Q: The target is the plasmid maintenance system killer protein from Alphaproteobacteria: MKIGFQDSRTQQLFNDHVRLEAHYGSNVADKIASRMALLSIAPNLAKLPVRPPIRFRPDDRTSGLFTLDVGAQHRLRFRGVGEKAKSGKKAPALEAIEEIQVIGIEDV

The starting nanobody, numbered sequentially along its chain, is: QVQLQESGGGLVQSGGSLRLSCAASRNILRYVLMGWYRQAPGNQRELVASILFNGRISYVDSVKGRFTISRDIAENTVYLQMNSLNPEDTAVYYCKGGPLSISRDPTYWGKGTQVTVSS

Computed backbone of the complex, before any changes:
């Protein structure tokens, strides 16, 4: 998928693995890189694994937001990028979402 | 079974150069990242340089401008060109690879190669 970032600080951190490792430690930083590779390779949201260790899922509280696991104590949050239906009430089907915007890492 | 094997370490005078090689037993594009770490006696192992599967590179500040990570995809090899070496660069250098895709997050380490920089 095409991957963007919500802000330049998050983009700079995710694009510099030495800094990412300094921030999260090697285990979490490597998992973040693995999740980013998964998101890069997958053609759309419908192809993301819903089972452990990934557990891709929509955010229960916010339409258009999604999470997946980064180990036991972190989650990657991102927004689907796509045209909303002209009727404006329903999120696009997962297979229609081929671009995302990374929000960041959330502590669990 | 050996996944990664380092070579090219040795003794060099201050200001000199060395080129480390890390030969992988698998296609290096299957590793989400590959990197060079180093560990001096009494210190923690530190990440020196990394290259992601998409070619993005990062360095620790202390080696920027002196060290260059690169890869040869056809030879399944990652390199570390080390220039302007100083005694503080003395360490065992380890190659790291992994995870091998979106799997269960295993990483692989080489056995290490000693780099010694004399004054």
């Amino acid at each position: 998928m095409k991957i963007g970032f919500q802000d330049s600080r998050t983009q700079q951190l995710f694009n510099d693995h030495v800094r990412l490792e300094a921030h999260y430690g090697s285990n979490v930083a490597d998992k973040i890189a693995s999740r980013m590779a998964l998101l890069s390779i997958a053609p759309n949201l419908a192809k993301l694994p819903v089972r452990p260790p990934i557990r891709f899922r929509p955010d229960d509280r916010t339409s258009g937001l999604f999470t997946l696991d980064v180990g036991a104590q972190h989650r990657l949050r991102f927004r689907g990028v796509g045209e909303k239906a002209k009727s404006g009430k329903k999120a696009p089907a997962l297979e229609a979402i081929e671009e995302i915007q990374v929000i960041g890492i959330e502590d669990v | 079974q050996v996944q990664l094997q380092e070579s090219g370490g040795g003794l060099v005078q201050s200001g000199g150069s060395l080129r480390l090689s890390c030969a992988a037993s698998r296609n290096i594009l299957r590793y989400v990242l590959m990197g060079w770490y180093r560990q001096a006696p009494g210190n923690q192992r530190e990440l020196v340089a990394s290259i992601l599967f998409n070619g993005r590179i990062s360095y620790v500040d202390s080696v920027k401008g002196r060290f260059t990570i690169s890869r040869d995809i056809a030879e399944n090899t990652v390199y570390l060109q080390m220039n302007s070496l100083n005694p503080e660069d003395t360490a065992v250098y380890y190659c790291k690879g992994g995870p091998l895709s979106i799997s269960r997050d295993p990483t692989y380490w080489g056995k290490g190669t000693q780099v010694t920089v004399s004054s």

All structures and binding outcomes here come from computed models rather than measurements.

The first design is S58F/T107H. The binder's framework-adjacent CDR2 residue S58 rests against target D16 and V18 and hydrogen-bonds to the backbone of H17 and V18. T107, in CDR3, grazes target D30. Is this design predicted to outperform the start?

A: No, it underperforms badly, with no reliable pose. Phenylalanine cannot make serine's side-chain hydrogen bonds and may be too large here, though T107H could share the blame. The start remains the baseline.

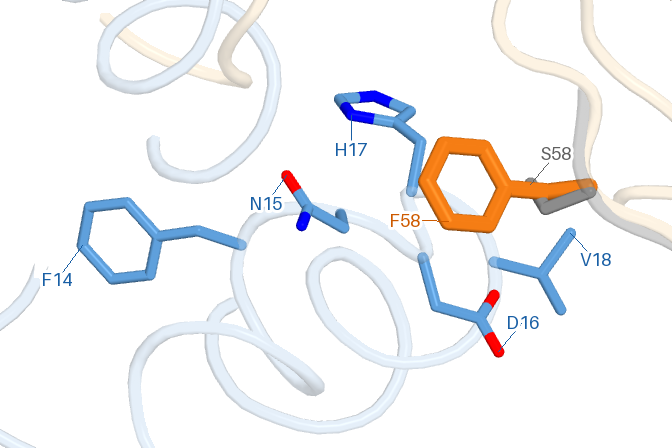
S58F overlaid on the earlier pose near target F14 to V18, with the old side chain gray, the new one orange and target residues blue. Here and below, any dashes link polar atoms that lie close in one sampled model; a bond that most other predictions lack is treated as absent in the text.

Q: R56E changes a CDR2 arginine lying against target N15. What is the predicted effect on binding?

A: Decline, and a large one. Glutamate still touches N15, so contacts alone don't explain it. A negative charge may be unwelcome so near target D16.

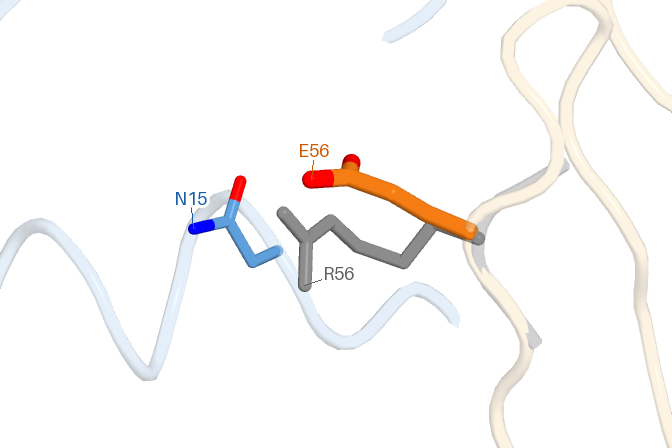
R56E beside target N15.

Q: F53Y/S58N alters CDR2 twice: F53, which touches target A37, and the hydrogen-bonding S58. Would you keep it or drop it?

A: Drop it; predicted binding suffers greatly, and the model finds no convincing pose. Asparagine may not fit where serine meets the target backbone, or tyrosine's hydroxyl may be poorly accommodated. Their effects can't be separated.

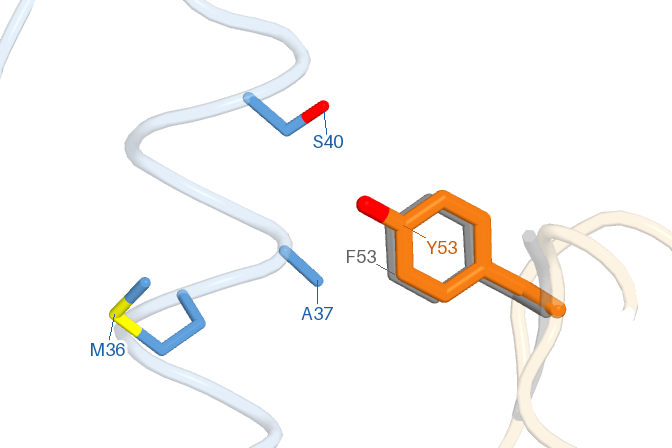
F53Y superimposed on the earlier pose, with target M36, A37 and S40.

Q: In CDR1, L33 sits against target H17 and D30. Would the nanobody bind better or worse after L33Y?

A: Worse, the model suggests. Tyrosine keeps both contacts and hydrogen-bonds to D30, while binder S50 and L100 gain hydrogen bonds to target H17 and S34. These gains don't explain the decline; the ring may be too bulky.

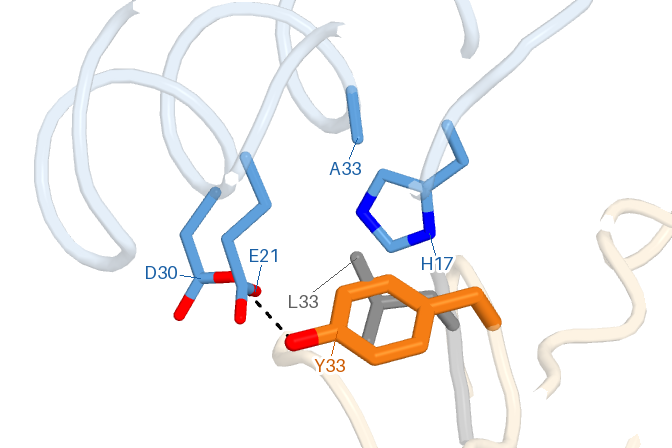
L33Y among target H17, E21, D30 and A33.

Q: L52, in CDR2, also leans on target H17. Does predicted binding survive L52I intact?

A: Yes, and it improves. Isoleucine retains H17, binder N54 gains a hydrogen bond to target N15, and binder I102 reaches target P49. The altered branching may seat the loops slightly differently. This becomes the baseline.

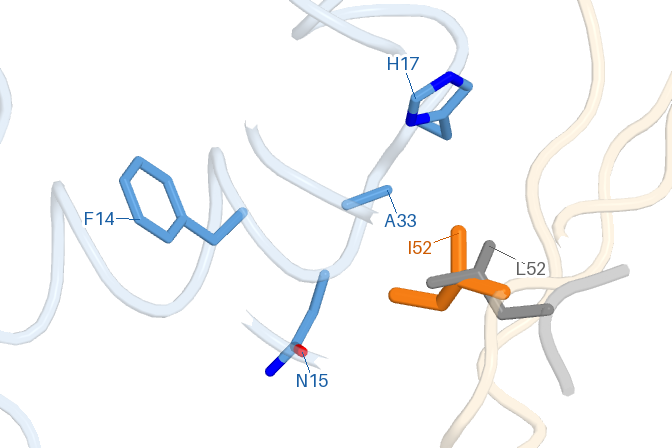
L52I with target F14, N15, H17 and A33.

Q: Next is N54H/D105P. N54 makes that CDR2 bond to target N15, while D105 in CDR3 touches target K31 and forms a salt bridge with R35. Does it beat the baseline?

A: No, it is predicted to fall far short. Histidine bonds to target S40 instead, proline has no lasting contact, and binder L33, S50 and F53 each lose a contact. Removing the salt bridge is a plausible cause, as is the shift in CDR2.

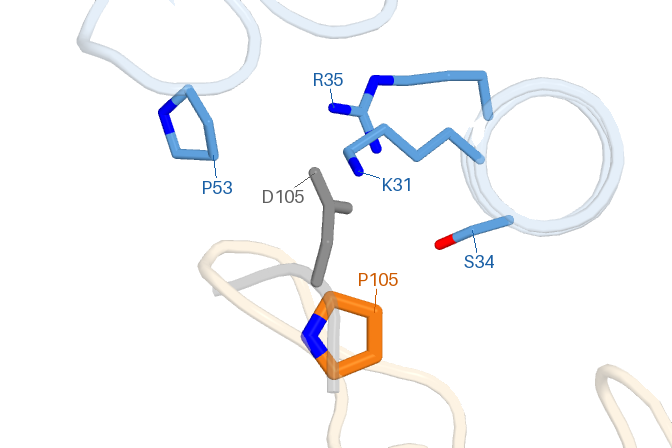
D105P near target K31, S34, R35 and P53.

Q: R56I/S101D replaces the arginine against target N15 and a CDR3 serine that currently has no stable contact. What is the prediction?

A: Decline. Isoleucine still meets N15, and aspartate only brushes target S34. Binder L100 gains a backbone bond to S34, but N54's bond to N15 disappears and I102 trades target P49 for K31. Losing arginine's charge may matter, as with R56E.

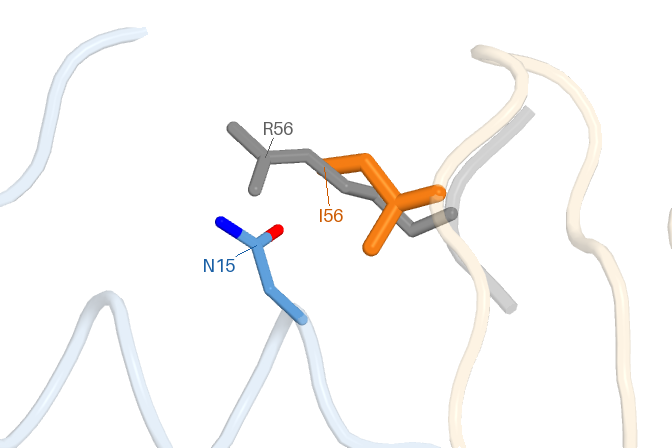
R56I next to target N15.

Q: In F53D/D105Y, the old phenylalanine covers target M36, A37 and S40, and the old aspartate pairs with target R35. Keep or drop?

A: Drop it; expected binding is far poorer, with no trustworthy pose. One substitution puts charge on a largely nonpolar patch and the other removes a salt bridge. Either could be responsible.

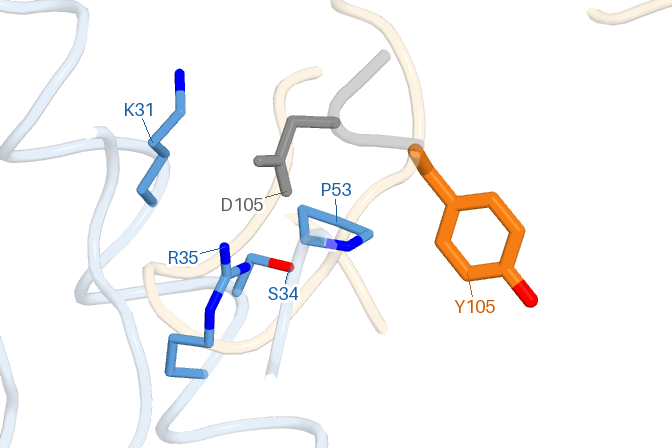
D105Y placed on the earlier pose, with target K31, S34, R35 and P53.

Q: L33V/G98A shortens the leucine against target H17 and D30 and adds a methyl to a CDR3 glycine with no consistent contact. Better or worse?

A: Better, by the prediction. Valine keeps both contacts and alanine meets D30. Binder L100 and S101 engage target S34, and R56 hydrogen-bonds to N15 in place of N54, though the target P49 and K31 contacts lapse. Compact side chains may fit more snugly around D30. Both substitutions enter the baseline.

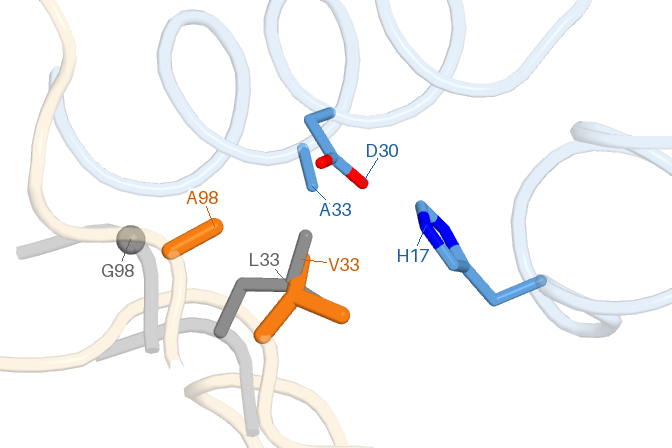
L33V and G98A with target H17, D30 and A33.

Q: Now V32A/S101D. In CDR1, V32 touches target S34, while S101 hydrogen-bonds to target S34 and R35. Does binding hold up?

A: Yes, and it is predicted to improve. Aspartate makes no persistent contact, but binder A32 and V33 both reach target A33. The bond from N54 to target N15 returns, as does I102's contact with P49. A smaller residue 32 may let CDR1 approach the helix more closely, although neither substitution is tested alone. The baseline takes both.

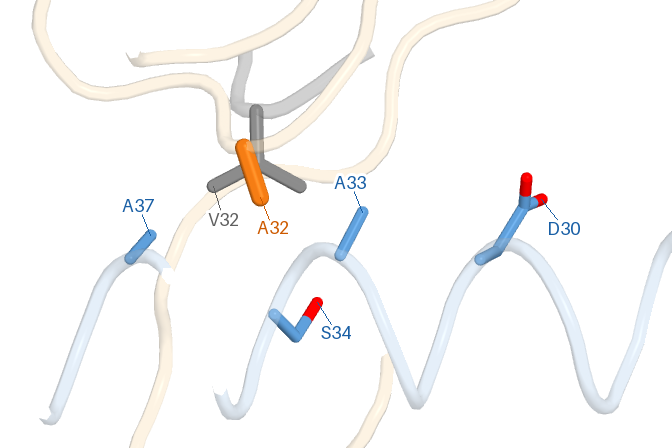
V32A facing target D30, A33, S34 and A37.

Q: S50L/D105Y changes a CDR2 serine against target H17 and the aspartate that touches target K31 and P53 and pairs with R35. Does it outperform the baseline?

A: No, it does far worse in the model, which cannot place it with confidence. The salt bridge is again removed, and leucine may crowd H17.

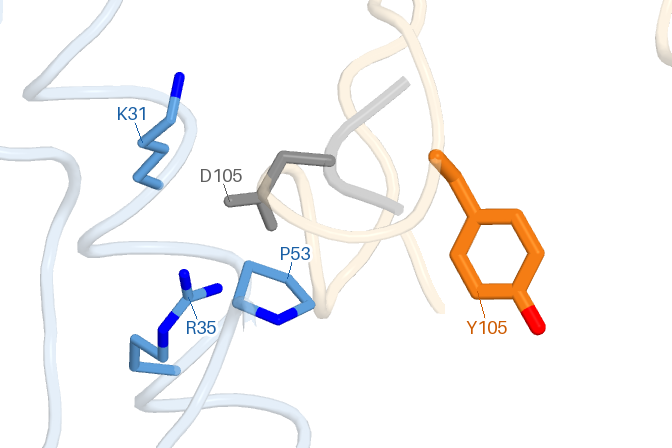
D105Y mapped onto the earlier pose beside target K31, R35 and P53.

Q: I102K/T107M lies entirely in CDR3, where I102 rests on target P49 and T107 skims D30. What is the predicted consequence?

A: Decline, a steep one. Methionine settles against D30, but lysine finds no steady partner, and binder V33 loses target D30 and A33. A charged residue probably suits the proline surface poorly, though methionine may also disturb the fit.

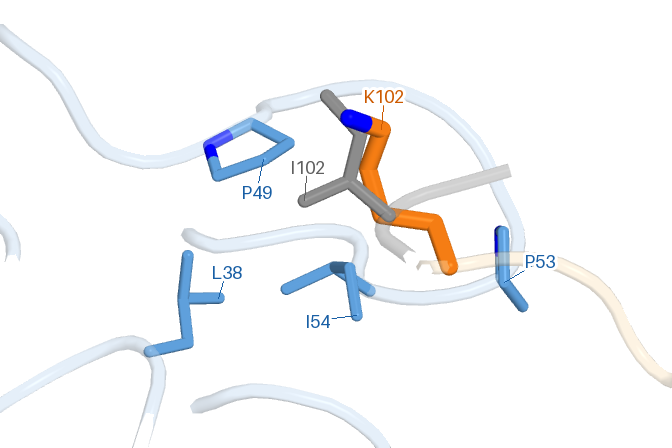
I102K near target L38, P49, P53 and I54.

Q: The binder's A32 sits on target A33 and S34. Would you keep A32E?

A: Drop it; modelled binding suffers heavily. Glutamate contacts S34 and A37 instead, while binder V33 loses target D30 and N54 loses its bond to N15. A long, charged side chain likely disrupts the close fit against the helix.

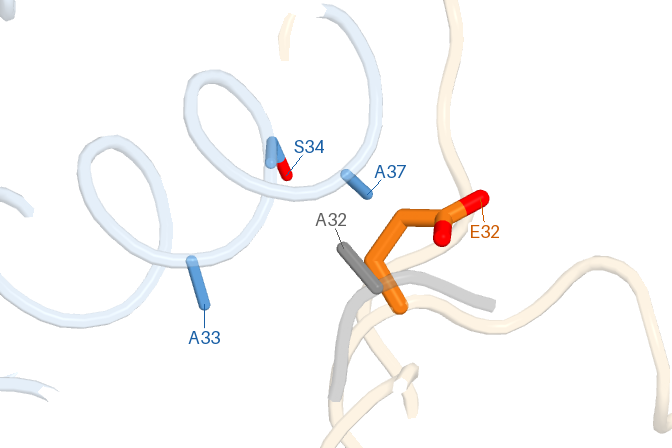
A32E against target A33, S34 and A37.

Q: V33I/S58D enlarges the valine touching target H17, D30 and A33, and charges the serine bonded to the target backbone. Better or worse?

A: Much worse, apparently, in the model. Aspartate keeps the backbone bond to H17 but loses V18 and lies near the like-charged target D16. Isoleucine loses D30, and binder S50 and I52 leave H17. Repulsion is a likely contributor, possibly alongside extra bulk at 33.

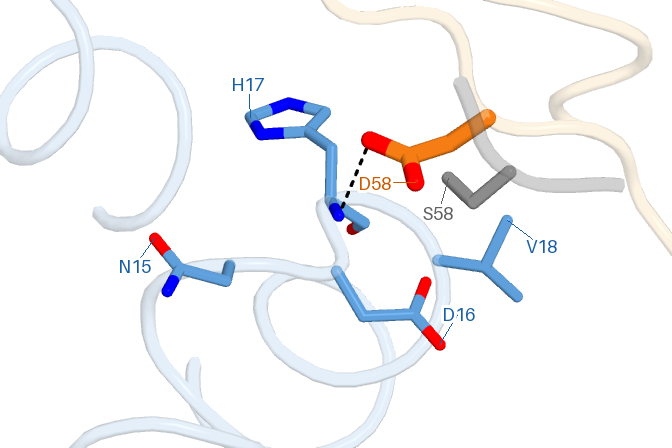
S58D with target N15, D16, H17 and V18.

Q: S50G/A98S changes the serine against target H17 and an alanine now only just reaching target D30. Does binding survive intact?

A: Yes, intact; the prediction is about the same. Glycine gives up H17, and the new serine lightly touches D30 and S34. The S50 contact seems dispensable, unless the substitutions offset each other. The baseline stays.

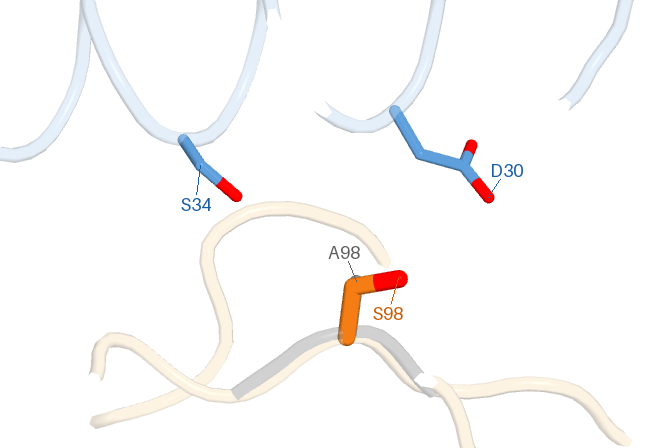
A98S near target D30 and S34.

Q: I52N puts a polar residue where the binder's isoleucine meets target H17. Does it outperform the baseline?

A: No, they are predicted to perform alike. Asparagine only grazes target F14 and A33. Binder A32 and N54 lose their contacts, while Y31, V60 and A98 pick up target I41, V18 and D30, respectively, which may compensate. Isoleucine stays, though its hydrophobicity seems inessential.

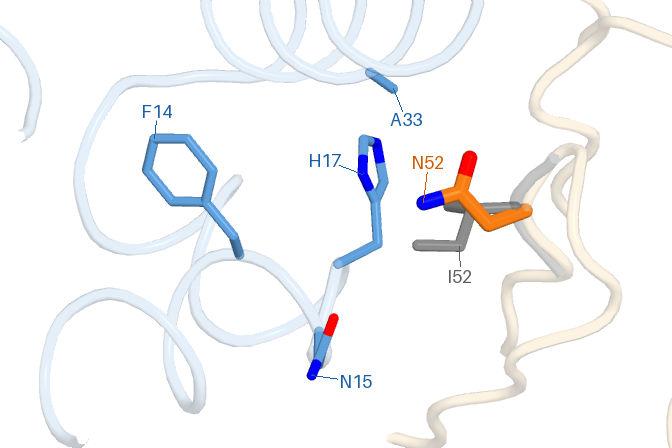
I52N among target F14, N15, H17 and A33.

Q: R30W/A32M changes CDR1, where R30 brushes target I41 and A32 lies on target A33 and S34. A verdict on the prediction?

A: Decline, by a wide margin. Tryptophan holds no contact. Methionine shifts to S34 and A37 as glutamate did, and binder V33 loses target D30 and A33. The resemblance suggests that size matters at 32, although R30W may contribute.

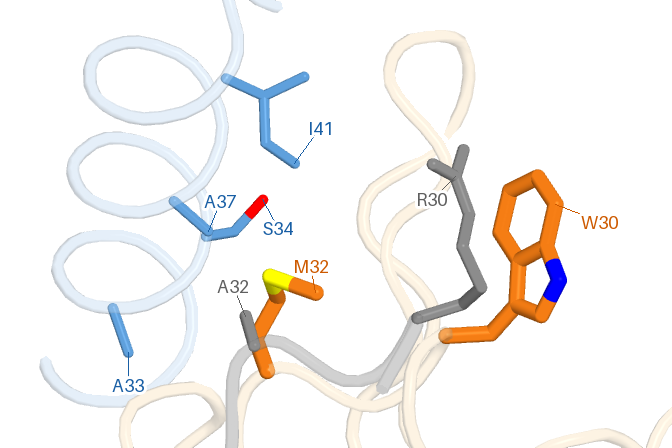
R30W and A32M with target A33, S34, A37 and I41.

Q: In CDR3, S103 makes glancing contact with target P52 and P53. Keep S103L or drop it?

A: Drop it; predicted binding suffers. Leucine rests on P53, but binder L100 loses target S34. The larger side chain may pull the loop out of position.

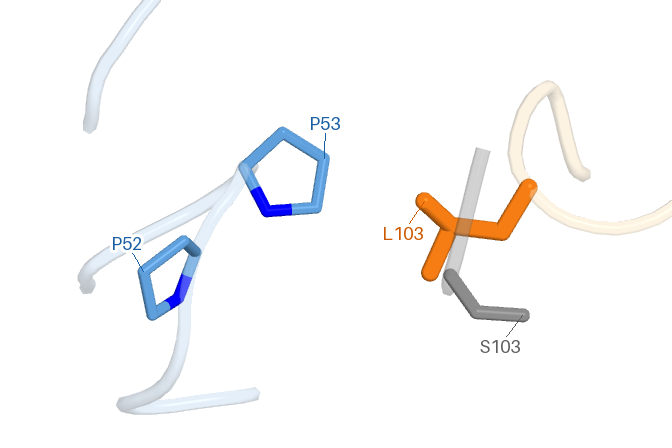
S103L beside target P52 and P53.

Q: Which design is best overall?

A: The one carrying V32A/L33V/L52I/G98A/S101D, which has a confidently modelled interface and is predicted to bind far better than the start.

Its sequence is: QVQLQESGGGLVQSGGSLRLSCAASRNILRYAVMGWYRQAPGNQRELVASIIFNGRISYVDSVKGRFTISRDIAENTVYLQMNSLNPEDTAVYYCKGAPLDISRDPTYWGKGTQVTVSS

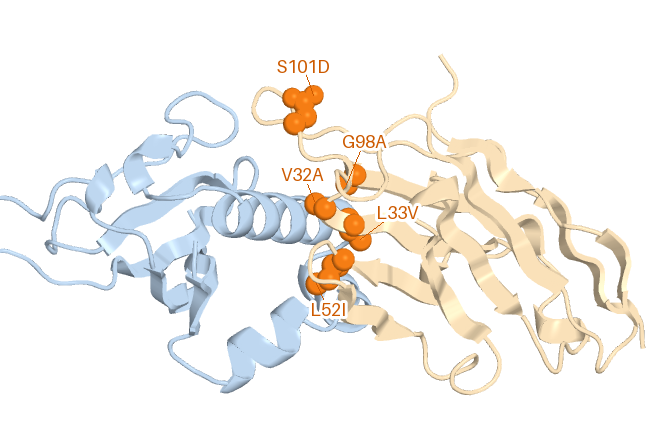
The final complex, with the target pale blue, the binder pale orange and side chains that differ from the start as orange spheres.

Q: What does this target want from a binder?

A: The predictions favor small side chains against the target helix around D30 to S34: alanine at binder position 32, valine at 33 and alanine at 98.

Around target N15 to V18, they favor R56 and a serine at 58 that hydrogen-bonds to the backbone, with N54 bonding to N15. Position 52 accepts isoleucine or asparagine. Nonpolar F53, L100 and I102 cover target M36 and A37, S34 and A37, and P49, respectively.

Binder D105 pairs with target R35, and every design replacing it fares far worse in the models, though always with a second substitution. Binder Y37, L47 and K96 also carry the interface, but are never varied: all meet target E21, and K96 forms salt bridges with both E21 and D30.

The predictions disfavor bulk at binder positions 32, 33 and 103, negative charge near target D16, and probably charge at 53 or 102. An added hydrogen bond or contact does not by itself improve predicted binding.